Engineer: The target is an ester cyclase from Pseudomonadota: MAGTNHDALSDFIEVVFNRGDTEAADGYFEPSLVDHAPWPDQPATVAGFKAGLAELRSSFPDLRMVLERTVVEGDLVVGHCTMSGTHLGEFMGAAPSGRTFSVEAIDIVRMRDGRIAEHWGVVDEAGIARQLGLSA

The starting binder is a nanobody, numbered sequentially along its chain: EVQLVESGGGQVETGGSLRLSCQASGSFPSSSVFAWFRQRPGKEREFVATIYIGSGSTTYGSSVKGRFTISRDNAKSTVYLQMNSLKPEDTAVYYCYAYMNGEPSWGQGTQVTVSS

Predicted starting complex, target first:
């Protein structure tokens, strides 16, 4: 169970976040996903996740998530991640700067039948803004 | 692994023009993004221009907008930077950047020198 749930999260990160295959996202989520940390201004649904990720990748086409550490307890998987990207499209109303960011994120997922049924998480959004020079 | 080769650099007088090319070793998936960056003497690398291969959308740094044009030729796997009305402050090493198939790549750079 622990190795299988770790692999499911790792595969999700690589296929969906890193390759940008947002259509594959449907295969990683339970249809009735309970998302406690949806993307800003997006509904707490799989469709909202896909739309938010597409917006983020339009700003950071090289968006990458690296799974640094995993803690597995039963059906919960905690991922400590590094998120990075290059400011190549509009973000938060700012024209591209070409600056890079690298911040930490923590995501917690509850797995059910090999799919993500529930999600909590935080991303160091203030760090992104600071590194891109948007919060002077 | 994608290789990027820049060419077209050289020396030109103020007010002159140059055209840089960046040839990629593979075809351009529609999801690809190309960019030009430059590093002026004693400065950090800075953004010049971006082109999204699928849409053709472009974005420019404020110091080059209106003078530089980024473009693509998908059949030749090549991205161009047309640099007009060159100024001494445009003197830099220009780097091609690509994000293709989930991999970032940088070229080795080409020198542009604009004399007074």
């Amino acid at each position: 169970m622990a190795g299988t749930n770790h692999d499911a999260l790792s595969d999700f990160i690589e296929v969906v976040f890193n390759r940008g295959d947002t259509e594959a996202a449907d295969g990683y989520f339970e249809p009735s996903l309970v998302d406690h940390a949806p993307w800003p201004d997006q509904p707490a649904t799989v469709a909202g996740f896909k739309a938010g990720l597409a917006e983020l990748r339009s700003s950071f086409p090289d968006l990458r998530m690296v799974l640094e550490r995993t803690v597995v307890e039963g059906d919960l998987v905690v991922g400590h991640c590094t998120m990075s990207g290059t400011h190549l499209g509009e973000f938060m109303g700012a024209a591209p700067s070409g600056r890079t960011f690298s911040v930490e994120a923590i995501d917690i997922v509850r797995m059910r039948d090999g799919r993500i049924a529930e999600h909590w998480g935080v991303v160091d959004e203030a760090g992104i803004a600071r590194q891109l020079g948007l919060s002077a | 692994e994608v290789q990027l080769v820049e060419s077209g650099g050289g020396q030109v007088e103020t007010g002159g023009s140059l055209r840089l090319s960046c040839q990629a070793s593979g075809s351009f998936p529609s999801s690809s993004v190309f960019a030009w960056f430059r590093q002026r003497p004693g400065k950090e690398r800075e953004f010049v221009a971006t082109i999204y291969i699928g849409s053709g959308s472009t974005t420019y740094g404020s110091s080059v907008k209106g003078r530089f044009t980024i473009s693509r030729d998908n059949a030749k796997s090549t991205v161009y930077l047309q640099m007009n009305s060159l100024k001494p402050e445009d003197t830099a090493v220009y780097y091609c950047y690509a994000y293709m198939n989930g991999e970032p790549s940088w070229g080795q750079g080409t020198q542009v020198t604009v004399s007074s």

Analyst: All structures and binding effects here are predictions from modelled interfaces, not measurements.

Engineer: What does F28L do in the binder's CDR1, where Phe28 has no steady contact with the target?

Analyst: Predicted affinity is essentially unchanged. Leu28 makes no lasting contact either, and the starting design remains the parent.

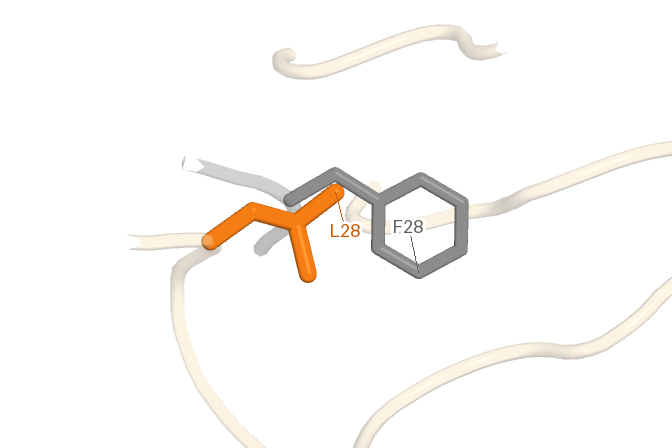
F28L is shown with the old side chain gray and the new one orange; target residues, blue in close-ups, are too distant to appear. Dashes in these pictures mark polar contacts in a single prediction; some don't hold up in repeat predictions, and the text doesn't count them.

Engineer: In CDR2, Tyr52 hydrogen-bonds to the backbone of target Ser58 and rests against Pro61. What about Y52H?

Analyst: It is predicted to weaken binding. The variant cannot be placed reliably on the target, so contacts offer no explanation.

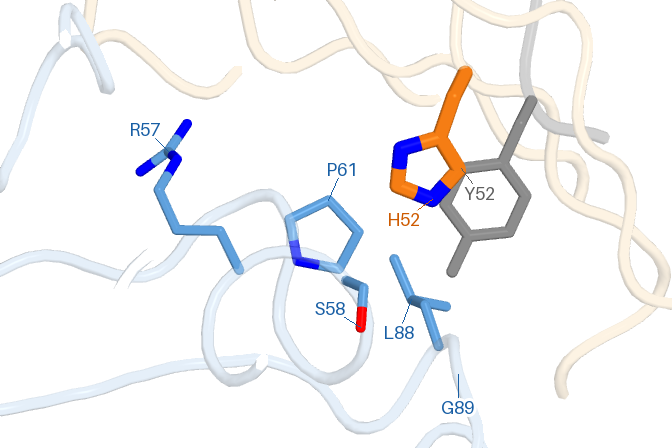
Y52H is shown with target Arg57, Ser58, Pro61, Leu88 and Gly89.

Engineer: Thr59, also in CDR2, touches target Pro96. How does T59F fare?

Analyst: The modelled interaction gets stronger, and this variant becomes the parent. Phe59 covers target Gly89 and Glu90 as well as Pro96, probably because a broad ring spans more loop surface than threonine can. Binder Thr50 now packs against target Leu88, and binder Tyr52 against target Ser58 and Gly89, although binder Tyr97 loses its hydrogen bond to target Asp62.

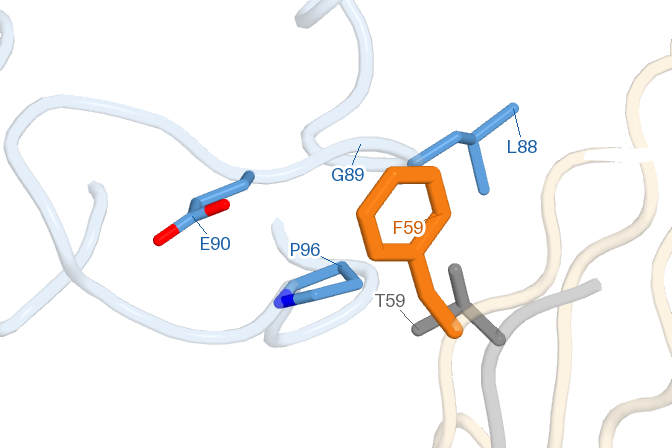
T59F is shown with target Leu88, Gly89, Glu90 and Pro96.

Engineer: Binder Tyr52 now touches target Ser58, Pro61 and Gly89. What happens with Y52S?

Analyst: Predicted affinity decreases. Serine keeps a hydroxyl but seems too short to reach the target. Binder Tyr97 regains its bond to target Asp62, but binder Thr50 loses a hydrogen bond to the target's Leu88 backbone, and binder Phe59 lets go of target Gly89 and Glu90.

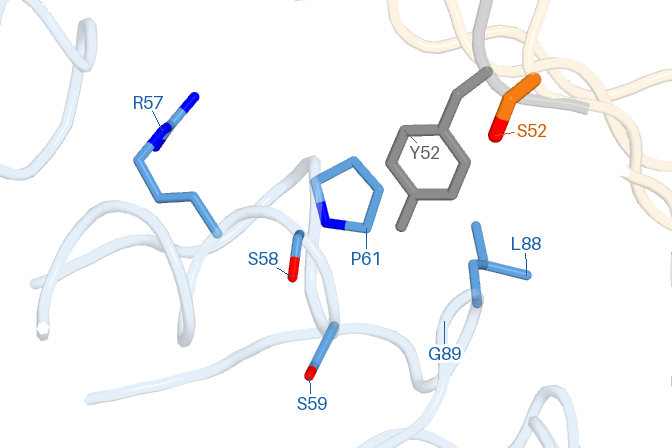
Y52S is shown with target residues including Ser58, Pro61 and Gly89.

Engineer: In CDR3, Tyr99 lies against target Pro61 and Asp62. What does Y99N do?

Analyst: It is predicted to destabilize the complex greatly. No trustworthy pose emerges, so it is only an inference that a small amide cannot replace the ring's packing.

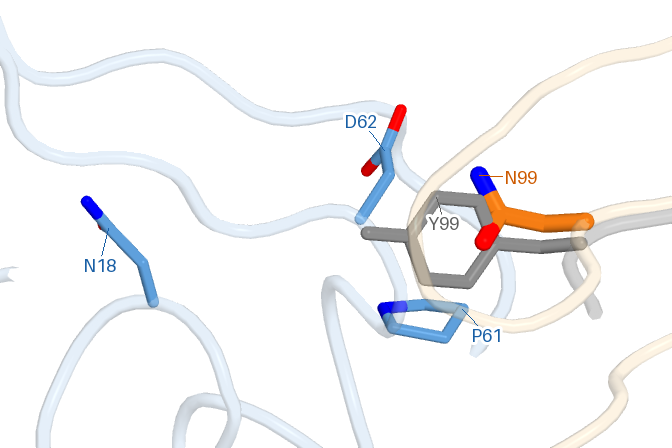
Y99N is shown with target Asn18, Pro61 and Asp62.

Engineer: And F59K, replacing the binder ring that covers target Gly89, Glu90 and Pro96?

Analyst: Predicted affinity decreases sharply, and the binding geometry is uncertain. Lysine could in principle pair with Glu90, but this patch seems to prefer a flat, nonpolar surface to a flexible, charged chain.

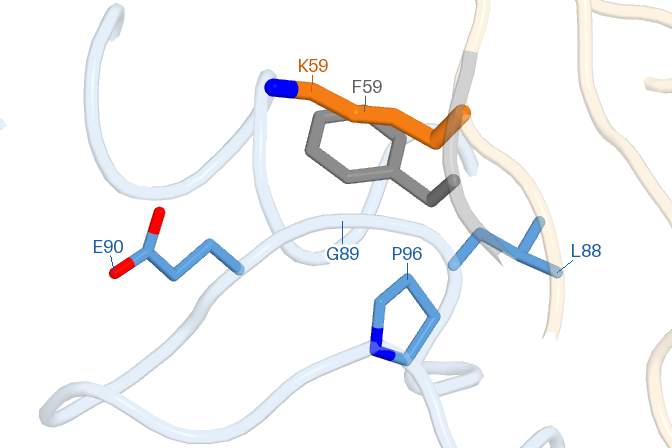
F59K is shown with target Leu88, Gly89, Glu90 and Pro96.

Engineer: Y52V puts a branched hydrocarbon where the binder's tyrosine meets target Ser58, Pro61 and Gly89. What follows?

Analyst: The modelled interaction gets weaker. Val52 holds no steady contact and the binder shifts, with its Thr50 leaving target Leu88 and its Phe59 leaving target Gly89. Hydrophobicity without reach appears insufficient.

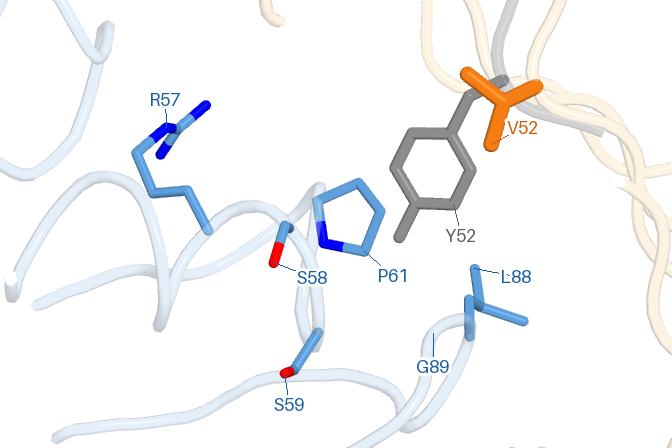
Y52V is shown with target residues including Ser58, Pro61 and Leu88.

Engineer: What about Y52P, replacing that same tyrosine?

Analyst: This substitution is predicted to weaken binding. Pro52 does not engage the target, binder Thr50 loses its bond to the target's Leu88 backbone, and binder Phe59 loses target Gly89 and Glu90. A large side chain at 52 may help seat its neighbours.

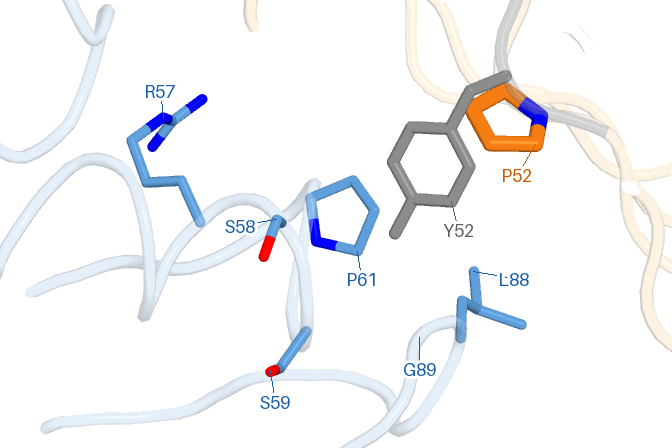
Y52P is shown with target residues including Pro61, Leu88 and Gly89.

Engineer: Tyr97 in CDR3 leans on target Leu88. How does Y97L compare?

Analyst: Predicted affinity decreases. Leu97 makes no persistent contact, probably because it lacks the ring's reach. Binder Tyr99 gains a hydrogen bond to target Asp62 and contact with Leu88 but gives up Pro61, while binder Tyr52 loses target Gly89.

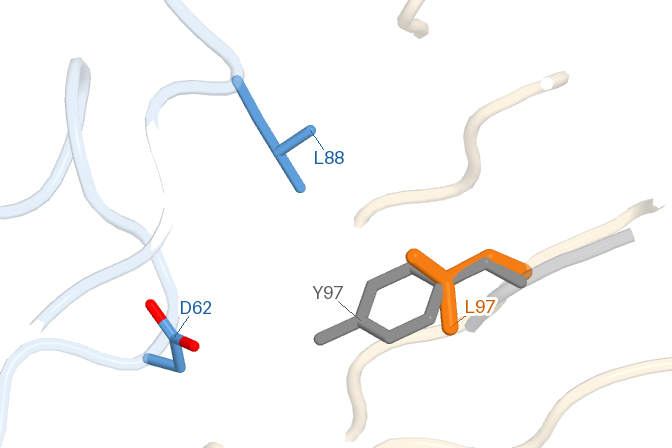
Y97L is shown with target Asp62 and Leu88.

Engineer: What does Y99M do, given the tyrosine's contacts with target Pro61 and Asp62?

Analyst: The modelled interaction gets much weaker. Met99 still touches Asp62 but misses Pro61, which suggests that an aromatic face against the proline matters.

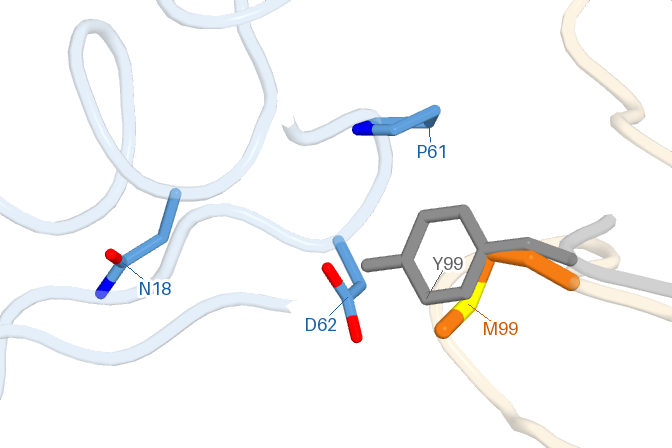
Y99M is shown with target Asn18, Pro61 and Asp62.

Engineer: Y99H offers a different aromatic ring to that same Pro61 and Asp62 patch. What is the result?

Analyst: It is predicted to weaken binding severely. There is no dependable pose to inspect, but histidine may be too small or too polar to stand in for tyrosine.

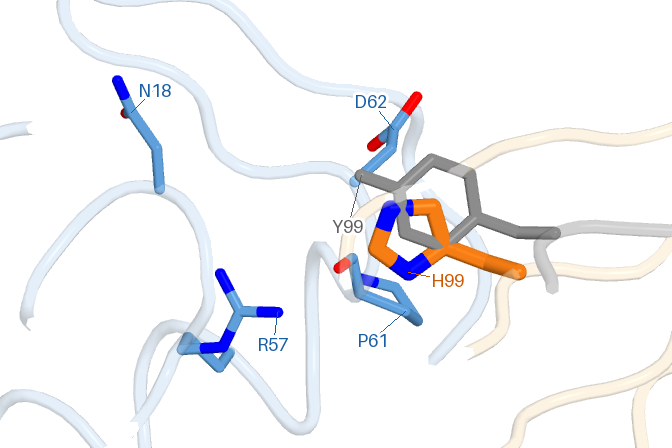
Y99H is shown with target Asn18, Arg57, Pro61 and Asp62.

Engineer: And Y52W, where the tyrosine bonds to the target's Ser58 backbone and packs against Ser58, Pro61 and Gly89?

Analyst: Predicted affinity increases, so Y52W joins T59F in the parent. Trp52 keeps that packing, adds target Leu88, and hydrogen-bonds to the Leu88 backbone instead of Ser58. The larger indole likely bridges these parts of the target better. Binder Tyr97 also regains its bond to target Asp62. In exchange, binder Phe37 loses its packing and Thr50 its hydrogen bond with target Leu88, and binder Phe47 loses target Pro96.

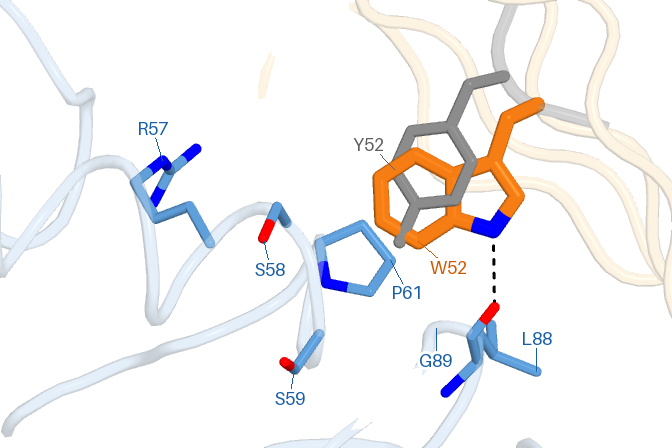
Y52W is shown with target residues including Ser58, Pro61, Leu88 and Gly89.

Engineer: Gly102 in CDR3 has no steady target contact. What does G102L do?

Analyst: It is predicted to stabilize the complex and is carried into the parent. Leu102 reaches target Arg19, plausibly using the hydrocarbon stretch of the arginine side chain to extend the interface. Binder Phe47 recovers target Pro96, while binder Tyr97 again loses its bond to target Asp62.

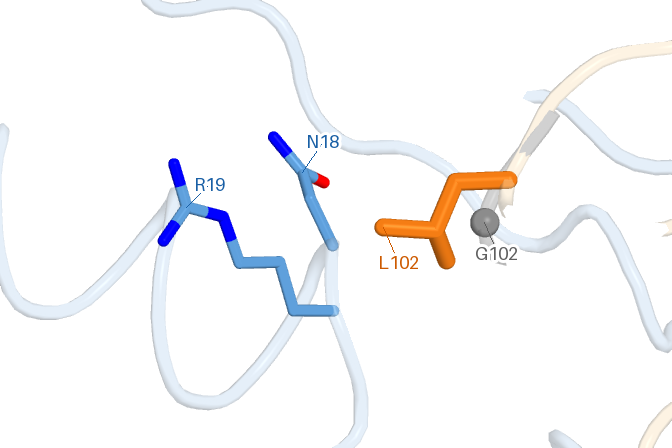
G102L is shown with target Asn18 and Arg19.

Engineer: Nearby in the binder, Met100 also lacks a lasting contact. What about M100Q?

Analyst: The modelled interaction stays about the same, and the parent is kept. Gln100 finds no partner on the target.

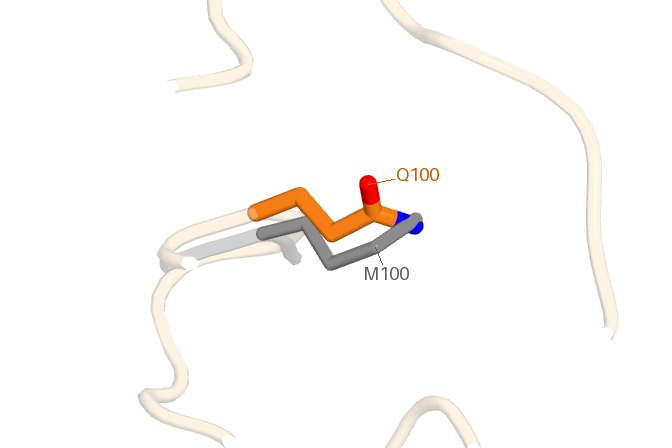
M100Q is shown, with no target residue near enough to draw.

Engineer: How does S31D fare in CDR1, where Ser31 does not consistently touch the target?

Analyst: Predicted affinity holds level, so the substitution is not retained. Asp31 is likewise unengaged, which probably explains why its charge matters little.

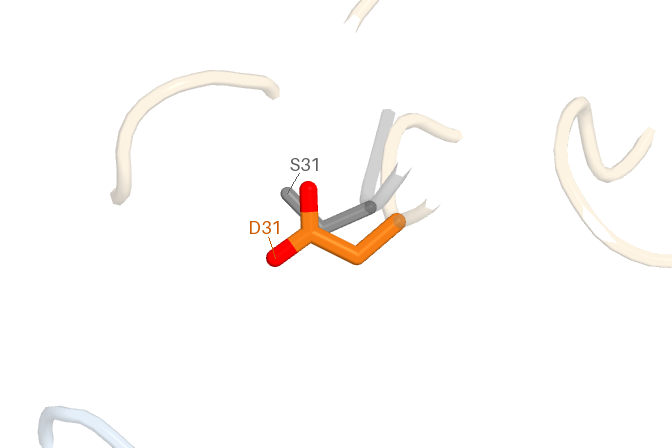
S31D is shown, with no target residue in drawing range.

Engineer: And S55D in CDR2, where Ser55 has no stable partner on the target?

Analyst: It is predicted to leave binding much as it is. Asp55 picks up no steady contact, and the parent stands.

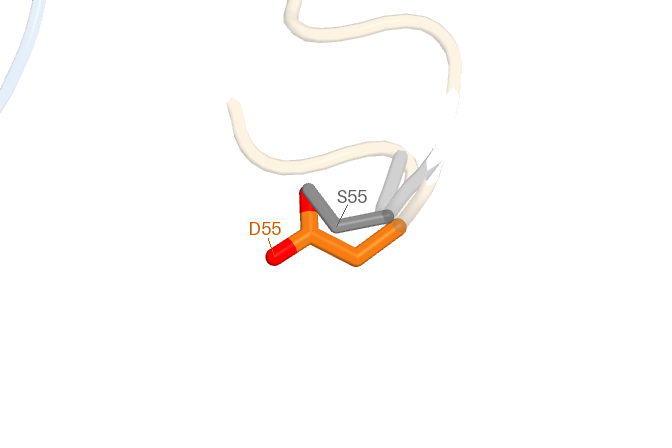
S55D is shown, with no target residue close enough to appear.

Engineer: Which design is best overall?

Analyst: The one carrying T59F+Y52W+G102L: EVQLVESGGGQVETGGSLRLSCQASGSFPSSSVFAWFRQRPGKEREFVATIWIGSGSTFYGSSVKGRFTISRDNAKSTVYLQMNSLKPEDTAVYYCYAYMNLEPSWGQGTQVTVSS

Its predicted binding is far stronger than the starting design's, and its interface is modelled with confidence.

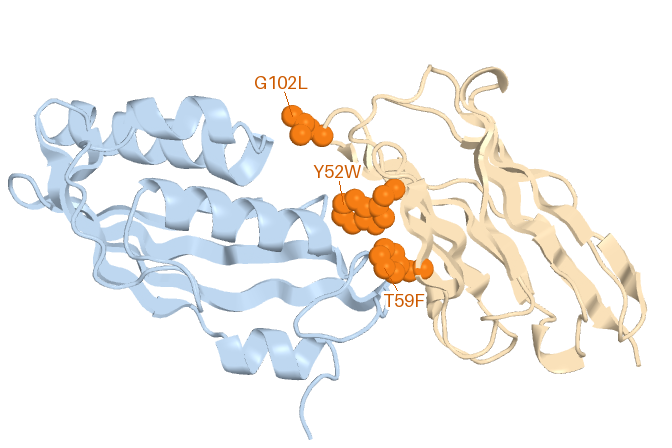
The whole final complex is shown with the target pale blue, the binder pale orange and the side chains of T59F+Y52W+G102L as orange spheres.

Engineer: What does this target want from a binder?

Analyst: The predictions favor large aromatic side chains laid over the target's loops. Tryptophan suits binder position 52, spanning target Ser58, Ser59, Pro61, Leu88 and Gly89 and bonding to the Leu88 backbone. Phenylalanine suits 59, over target Gly89 and Pro96. Tyrosine is favored at 97, against target Leu88, and especially at 99, against target Pro61 and Asp62. Leucine at 102 adds packing against target Arg19.

Binder Val33, Phe37, Phe47 and Thr50 complete the surface over target Pro61, Leu88 and Pro96 to Gly98, though no variant tests them. The substitutions at binder positions 28, 31, 55 and 100 make little difference, and the hydrogen bond from binder Tyr97 to target Asp62 does not track predicted affinity. The predictions argue against lysine at 59 and against smaller side chains at 52, 97 or 99, including even aromatic histidine at 52 and 99.